The target is muconolactone delta-isomerase from the Terrabacteria group, an enzyme of the bacterial breakdown of aromatic compounds. Its sequence is: MEFLVRSENNLPRDTPEHVQRQLRAEERQRAQELREAGILRRLWRVPGRNAAIGLYEAADATELHTALTSLPMWTWMDISIEPLATHPQEMPPS

The site is a mostly helical surface, and the binder is a nanobody (VHH) with this starting sequence: DVQLVESGGGLVQPGGSLRLSCAASGFTFRGRDMGWFRQAPGKEREFIGAISANGDFTYYAVSEKGRFTISRDNSKNTLYLQMNSLRPEDTAVYYCAAAYAIPRGLELIIKIIYWGQGTLVTVSS

Predicted structure:
């Protein structure tokens, strides 16, 4: 099952620079692990915002939630989720 | 330098309890999923269970049936294994591991990044 996930990061502006760098490095590492597990399929930056859109593949909402809450900065993220169904035009001809 | 040092092993009588600790250094412990494994003499290393970096998710091998509990203290960079109702077949060298552990359906994708040194647990009369 596929999900489009928009996440906007609201890390406080007064967060020390070294803490920000560490959190971003940890986030990149976790995202790579989610890619290797086949959950995170693609990631885009939203122009002009501290936000990303990710294409996630998960068996259900619980698996998706576990993946999202494993991200180091998830508690500062404003997350919206669009579950996607297969469009008939994307199905192969019989 | 990454170090994972297990402690708390030793001799214990059947039916007893033991708590193992794993002291971690050289990496960001709070950001790393962790696991416990064991290896009995002449056998392959066996998965016991895993815990997520923030502690919100634990996964246990079916064989353990609730006798073992994994926990962590991120303020002390320490992983724990509480073992209860110990049996002679629990005799093994116990290893902690830094890993990633990602649930997919009913299975766990786990890959080991660093192994600990091991601590011997002997369960005998």
């Amino acid at each position: 099952m596929e999900f489009l996930v928009r996440s906007e990061n609201n890390l406080p502006r007064d967060t020390p620079e070294h803490v920000q760098r560490q959190l971003r490095a940890e986030e990149r590492q976790r995202a790579q692990e989610l890619r290797e597990a086949g959950i995170l399929r693609r990631l885009w930056r939203v122009p002009g915002r501290n936000a990303a859109i990710g294409l996630y593949e998960a068996a259900d909402a619980t698996e998706l939630h576990t993946a999202l809450t494993s991200l180091p900065m998830w508690t500062w993220m404003d997350i919206s989720i669009e579950p996607l169904a297969t469009h008939p035009q994307e199905m192969p001809p019989s | 330098d990454v170090q994972l040092v297990e402690s708390g092993g030793g001799l214990v009588q059947p039916g007893g309890s033991l708590r193992l600790s794993c002291a971690a250094s050289g990496f960001t412990f709070r950001g790393r999923d962790m696991g416990w494994f064991r290896q009995a003499p002449g056998k392959e290393r066996e998965f016991i269970g895993a815990i997520s970096a923030n502690g919100d998710f634990t996964y246990y091998a079916v064989s353990e049936k609730g006798r073992f509990t994994i926990s962590r203290d991120n303020s002390k960079n320490t992983l724990y294994l509480q073992m209860n109702s110990l049996r002679p077949e629990d005799t093994a060298v116990y290893y902690c591991a830094a890993a990633y552990a990602i649930p997919r359906g009913l299975e766990l994708i786990i890959k080991i990044i660093y192994w600990g040194q091991g601590t011997l647990v002997t369960v005998s009369s």

Numbering is sequential along each chain and follows no antibody scheme. On the target, the site takes in helical residues from Gln22 to Ala37 and from Glu63 to Ser70, the strand residue Glu57, and loop residues including Gly38, Ile39 and Pro72.

None of these nanobodies has been made or assayed, so all structures and binding effects are predictions. Each step makes one or more replacements in the parent, the best design up to that point, and is compared with it.

What does Y100F do in CDR3, where the binder's Tyr100 lies against target Glu33 and hydrogen-bonds to target Glu36?

The replacement is predicted to strengthen binding, and this variant becomes the parent. Phe100 gives up the hydrogen bond but settles against target Arg30, Glu33, Leu34 and Ala37. Without its hydroxyl, the ring probably fits better into this patch, where even the charged side chains offer nonpolar stems. Elsewhere, binder Lys111 gains a salt bridge to target Glu36, binder Ile102 trades target Glu33 and Ala37 for Thr66, and binder Asn54 loses its hydrogen bond to the backbone of target Thr69.

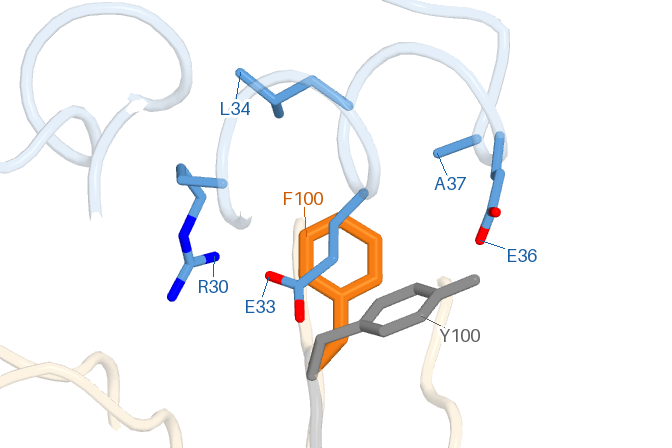
Y100F is shown beside target Arg30, Glu33, Leu34, Glu36 and Ala37, with the old side chain in gray, the new one in orange and target residues in blue. These views use one predicted model apiece and draw its polar contacts as dashes; the text goes by what most predictions agree on, which may be fewer bonds.

The binder's Ile102 now touches target Ile39 and Thr66. How does its isomer fare in I102L?

This step is predicted to weaken binding, so isoleucine stays. Leu102 touches target Thr66 and Ala67 but leaves Ile39. Binder Arg104 also loses Ile39, along with its hydrogen bond to the backbone of target Ala37, and leans on target Glu63. Moving the branch point of one side chain seems enough to disturb this part of CDR3.

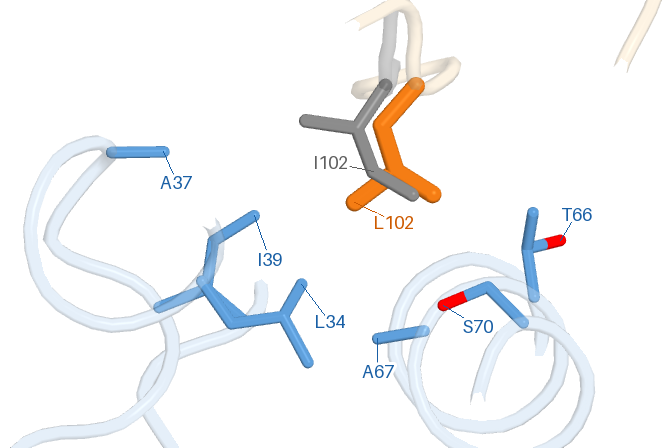
I102L is shown with target residues including Ile39, Thr66 and Ala67.

What if R32N and R104F come together? In CDR1, Arg32 forms a salt bridge with target Glu33 while lying near the like charge of target Arg30. In CDR3, Arg104 pairs with target Glu57 and Glu63, hydrogen-bonds to the target backbone at Ala37, rests on Ile39 and sits close to Arg41.

The pair is predicted to weaken binding greatly and is dropped. The variant has no reliable modelled position on the target, so its contacts are unknown. Lost salt bridges are a plausible cause, but this step cannot divide the effect between the replacements.

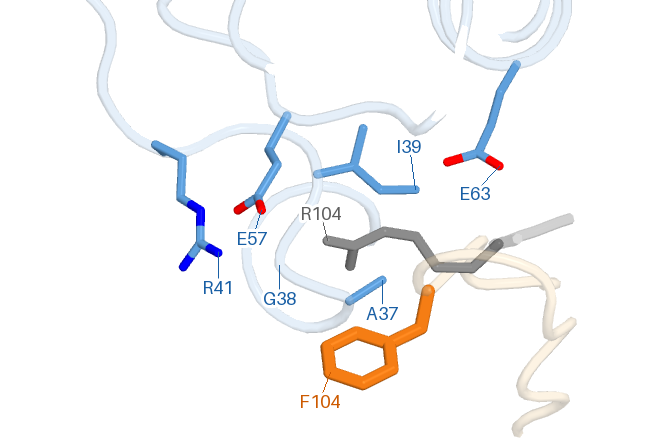
R104F, with the variant laid onto the parent's pose, is shown near target Ala37, Ile39, Glu57 and Glu63.

What comes of G31F in CDR1, where Gly31 only grazes target Arg30?

Binding is predicted to strengthen greatly, and Phe31 is carried forward. Its ring lies against target Leu23, Glu26 and Pro72, and its backbone hydrogen-bonds to target Arg30. Target Glu26 loses a salt bridge with the binder's own Arg30 but gains a hydrogen bond from binder Thr28. The likely benefit is that the ring covers nonpolar surface that glycine leaves open.

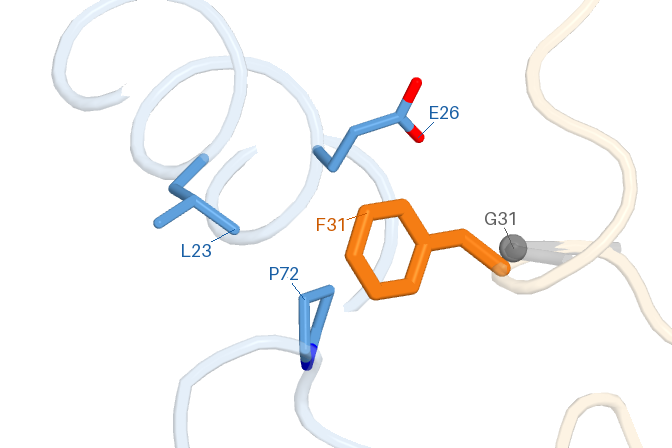
G31F is shown with target Leu23, Glu26 and Pro72.

Asp33 in CDR1 forms a salt bridge with target Arg30. What happens when D33E lengthens it by one carbon?

The longer acid is predicted to weaken binding, and the parent is retained. The glutamate makes the same salt bridge, so the contacts do not explain the difference.

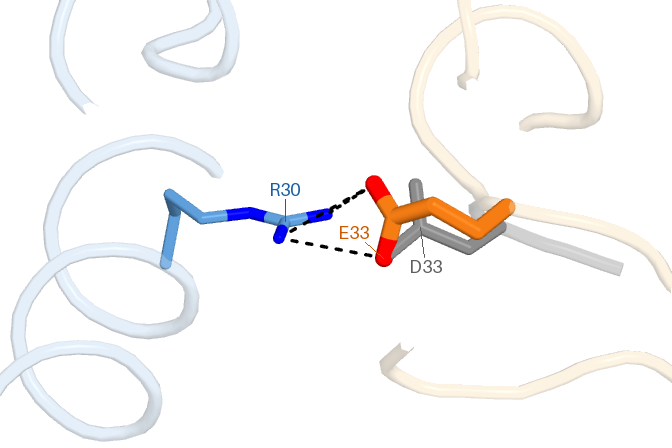
D33E is shown next to target Arg30.

And how does D33P fare, putting proline in place of that same partner of target Arg30?

It is predicted to weaken binding sharply, so Asp33 stays. No dependable arrangement of the complex emerges. Proline cannot form the salt bridge and also restricts the backbone, and either could matter. Taken with the previous step, this suggests that both the charge and the short reach of aspartate suit the position.

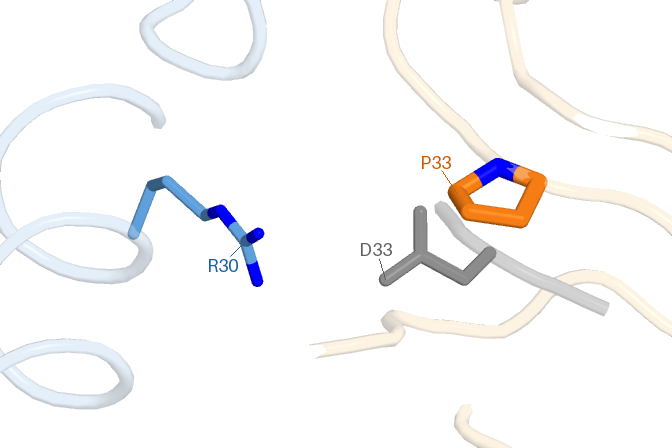
D33P is shown next to target Arg30.

What is the effect of F31E, which replaces the binder ring lying on target Leu23, Glu26 and Pro72?

Binding is predicted to weaken greatly, and the replacement is discarded. The nanobody can no longer be placed with confidence. A carboxylate probably covers leucine and proline poorly, and it may also be repelled by target Glu26.

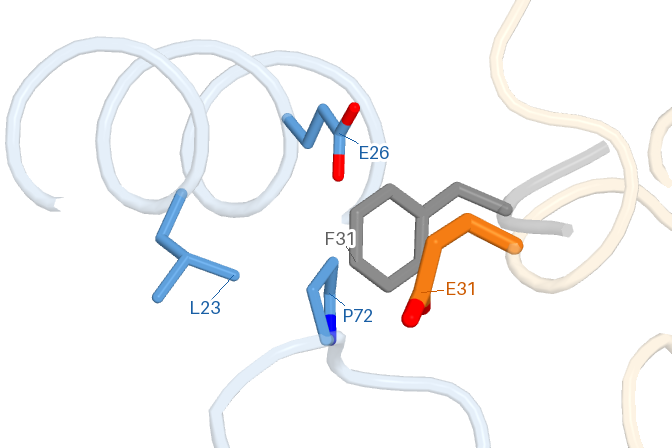
F31E is shown with target Leu23, Glu26 and Pro72.

Ala101 in CDR3 makes no lasting contact with the target. What does A101L do?

This replacement is predicted to weaken binding severely, so alanine remains. The model gives no trustworthy complex, and there is no direct contact whose loss would explain the result. One possibility is that a larger side chain reshapes the loop and displaces its neighbours, Phe100 and Ile102.

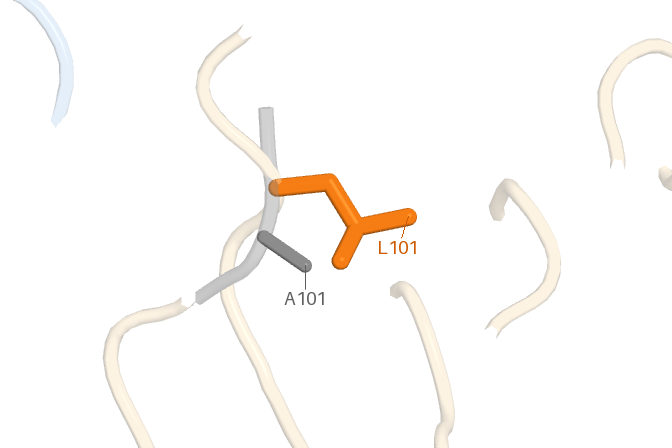
A101L is shown with no target residue close enough to be drawn.

How about F100N, where the binder's ring spans target Arg30, Glu33, Leu34 and Ala37?

The step is predicted to weaken binding greatly and is not kept. Asn100 touches only target Glu33. Binder Phe31 loses its backbone hydrogen bond to target Arg30, and binder Ile102 exchanges target Thr66 for Ala37. A small polar amide apparently cannot fill the space that the ring occupies.

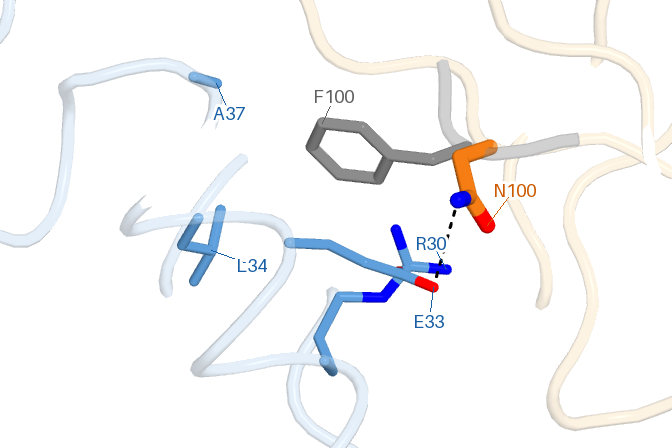
F100N is shown with target Arg30, Glu33, Leu34 and Ala37.

What follows from R32Y, given that binder Arg32 pairs with target Glu33 but also lies near the positive target Arg30?

Tyrosine is predicted to weaken binding by a wide margin, and the parent stands. How the variant would sit on the target is unresolved. The salt bridge is probably worth more than any relief from separating the two arginines.

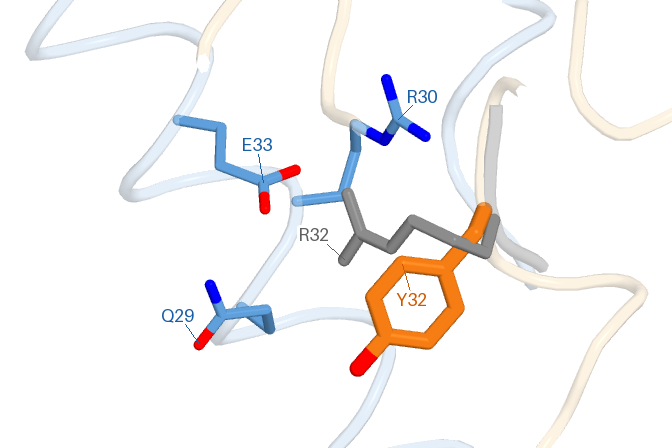
R32Y, with the variant laid onto the parent's pose, is shown near target Gln29, Arg30 and Glu33.

What do L106G and I113Y do together in CDR3, where Leu106 has no steady contact and Ile113 just brushes target Glu33?

They are predicted to strengthen binding, and both pass into the parent. The Gly106 backbone hydrogen-bonds to target Glu63, while Tyr113 rests on target Glu33 and hydrogen-bonds to it. Binder Ile102 picks up target Leu34, and binder Arg104 gains packing and a hydrogen bond at the backbone of target Gly38 while losing its salt bridge to target Glu63. The backbone bond from binder Phe31 to target Arg30 also goes. Glycine may let the loop approach more closely, and tyrosine offers reach and a hydroxyl, but neither can be credited alone.

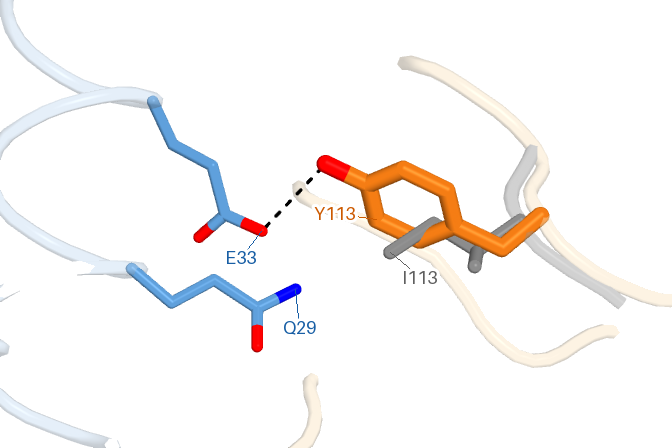
I113Y is shown with target Gln29 and Glu33.

In this parent, Thr28 of CDR1 hydrogen-bonds to target Gln22, and the backbone of binder Gly106 to target Glu63. What comes of T28N with G106Y?

Predicted binding is about the same, and the parent is kept. Asn28 hydrogen-bonds to target Gln22 and Glu26 and lies against the latter, whereas Tyr106 makes no persistent contact. A gain may offset a loss, or both replacements may matter little.

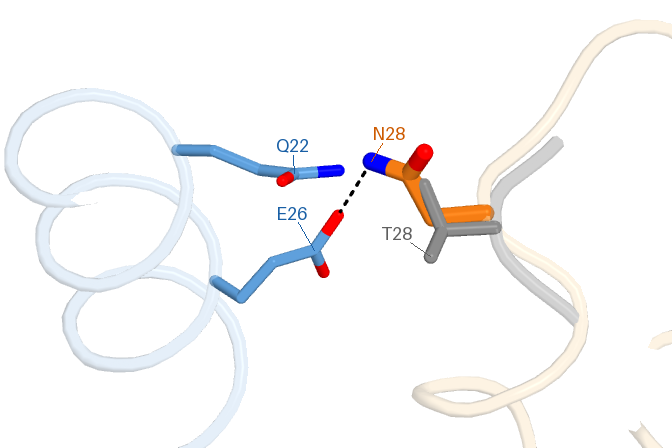
T28N is shown with target Gln22 and Glu26.

How does F31L fare, with an aliphatic side chain replacing the binder ring on target Leu23, Glu26 and Pro72?

Leucine is predicted to weaken binding, so Phe31 stays. Leu31 keeps target Glu26 and Pro72 but misses Leu23, and binder Thr28 loses its hydrogen bond to target Gln22. Alongside the results for glycine and glutamate, this suggests that the patch favors a side chain that is large as well as nonpolar.

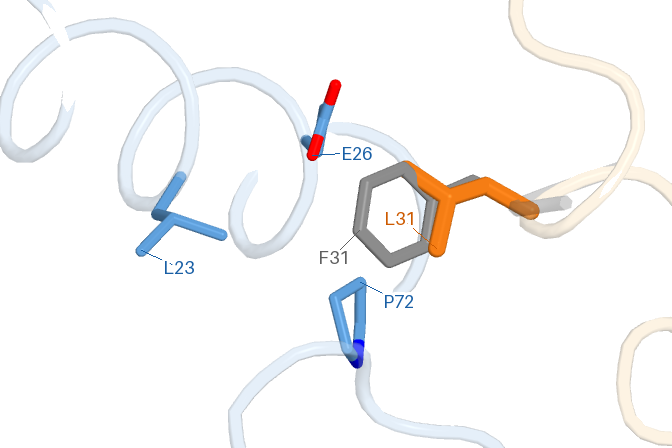
F31L is shown with target Leu23, Glu26 and Pro72.

What if D33E is combined with F100Y? Binder Asp33 pairs with target Arg30, and binder Phe100 covers target Arg30, Glu33, Leu34 and Ala37.

Together they are predicted to weaken binding greatly, and neither is kept. The binder's new Glu33 holds the salt bridge but comes near the like charge of the target's Glu33. Tyr100 hydrogen-bonds to target Glu36 and lies only against target Glu33, while binder Ile102 leaves target Thr66 for Glu33 and Ala37. Each new residue is the less favored one in an earlier single comparison, so both probably contribute.

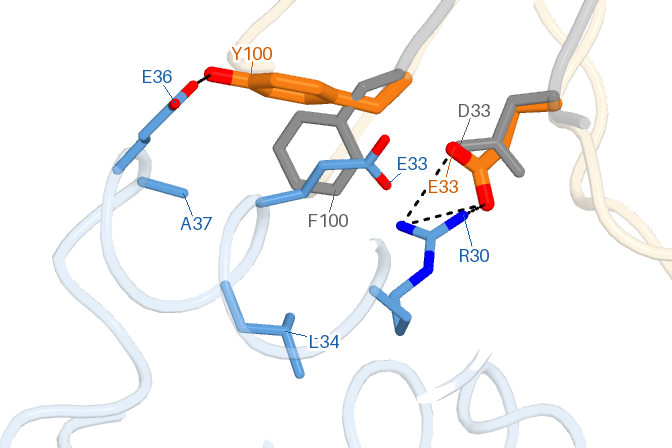
F100Y and D33E are shown with target Arg30, Glu33, Leu34, Glu36 and Ala37.

What does A53S do in CDR2, where Ala53 has no regular contact with the target?

It leaves predicted binding essentially unchanged, and the parent keeps alanine. Ser53 finds no steady partner on the target either, so the added hydroxyl seems to be tolerated without contributing.

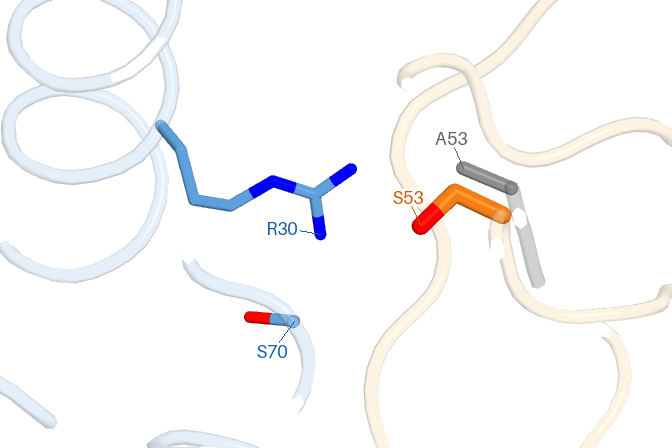
A53S is shown with target Arg30 and Ser70.

What happens with R32S, which puts a small polar residue where binder Arg32 pairs with target Glu33, close to target Arg30?

Binding is predicted to weaken greatly, so arginine remains. The modelled complex is too uncertain to read contacts from. Since small serine and bulky tyrosine both fare poorly, the missing positive charge is a likelier cause than size alone.

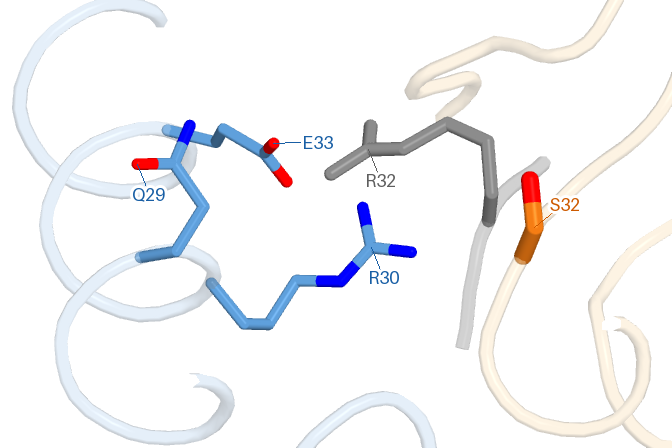
R32S is shown with target Gln29, Arg30 and Glu33.

How does F100L compare with the binder's ring across target Arg30, Glu33, Leu34 and Ala37?

The replacement is predicted to weaken binding and is set aside. Leu100 touches only target Glu33. Being nonpolar is apparently not enough, and the broad, flat face of phenylalanine, free of a hydroxyl, seems to fit this stretch of helix best.

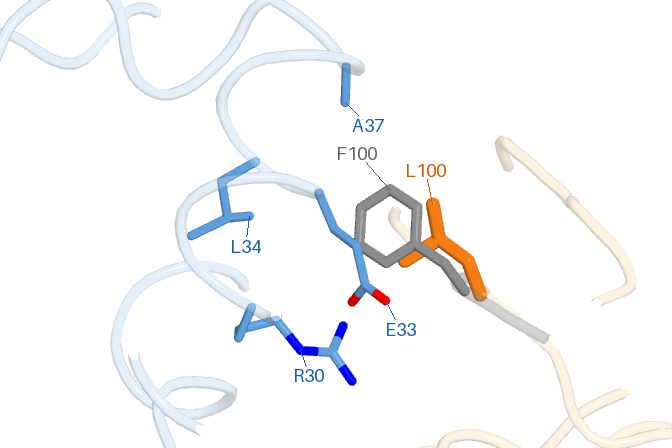
F100L is shown with target Arg30, Glu33, Leu34 and Ala37.

Which design comes out best overall?

It carries G31F, Y100F, L106G and I113Y, which together are predicted to strengthen binding greatly over the start. Its modelled interface is a confident one, and its sequence is: DVQLVESGGGLVQPGGSLRLSCAASGFTFRFRDMGWFRQAPGKEREFIGAISANGDFTYYAVSEKGRFTISRDNSKNTLYLQMNSLRPEDTAVYYCAAAFAIPRGGELIIKIYYWGQGTLVTVSS

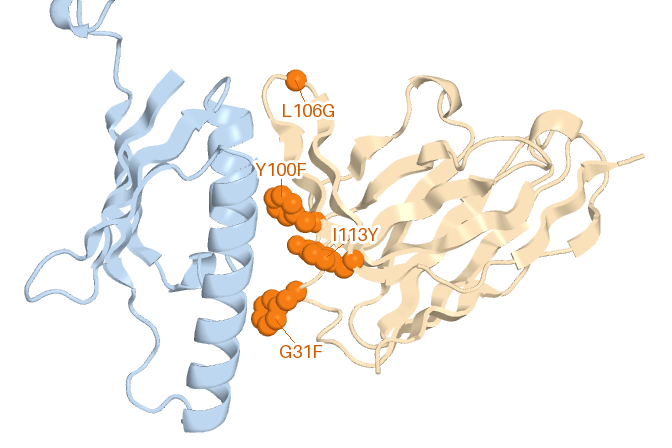
The whole final complex is shown with the target in pale blue, the binder in pale orange and the side chains that differ from the start as orange spheres.

What does this target want from a binder?

The predictions favor phenylalanine on two patches: binder position 31 against target Leu23, Glu26 and Pro72, and binder position 100 against target Arg30, Glu33, Leu34 and Ala37. They also favor complementary charges in CDR1, with Arg32 facing target Glu33 and the short Asp33 facing target Arg30.

In CDR3, they favor a small Ala101 and a beta-branched Ile102 against target Leu34, Ile39 and Thr66. Gly106 and Tyr113 are favored as a pair, hydrogen-bonding to target Glu63 and Glu33 respectively. Binder Arg104 and Lys111 add modelled salt bridges to target Glu57 and Glu36, though no step isolates their worth.

The predictions argue against smaller or more polar side chains at binder positions 31 and 100, even one that offers a hydrogen bond. They also disfavor removing the charge at binder position 32 or 33, lengthening the acid at 33, and placing leucine at 101 or 102.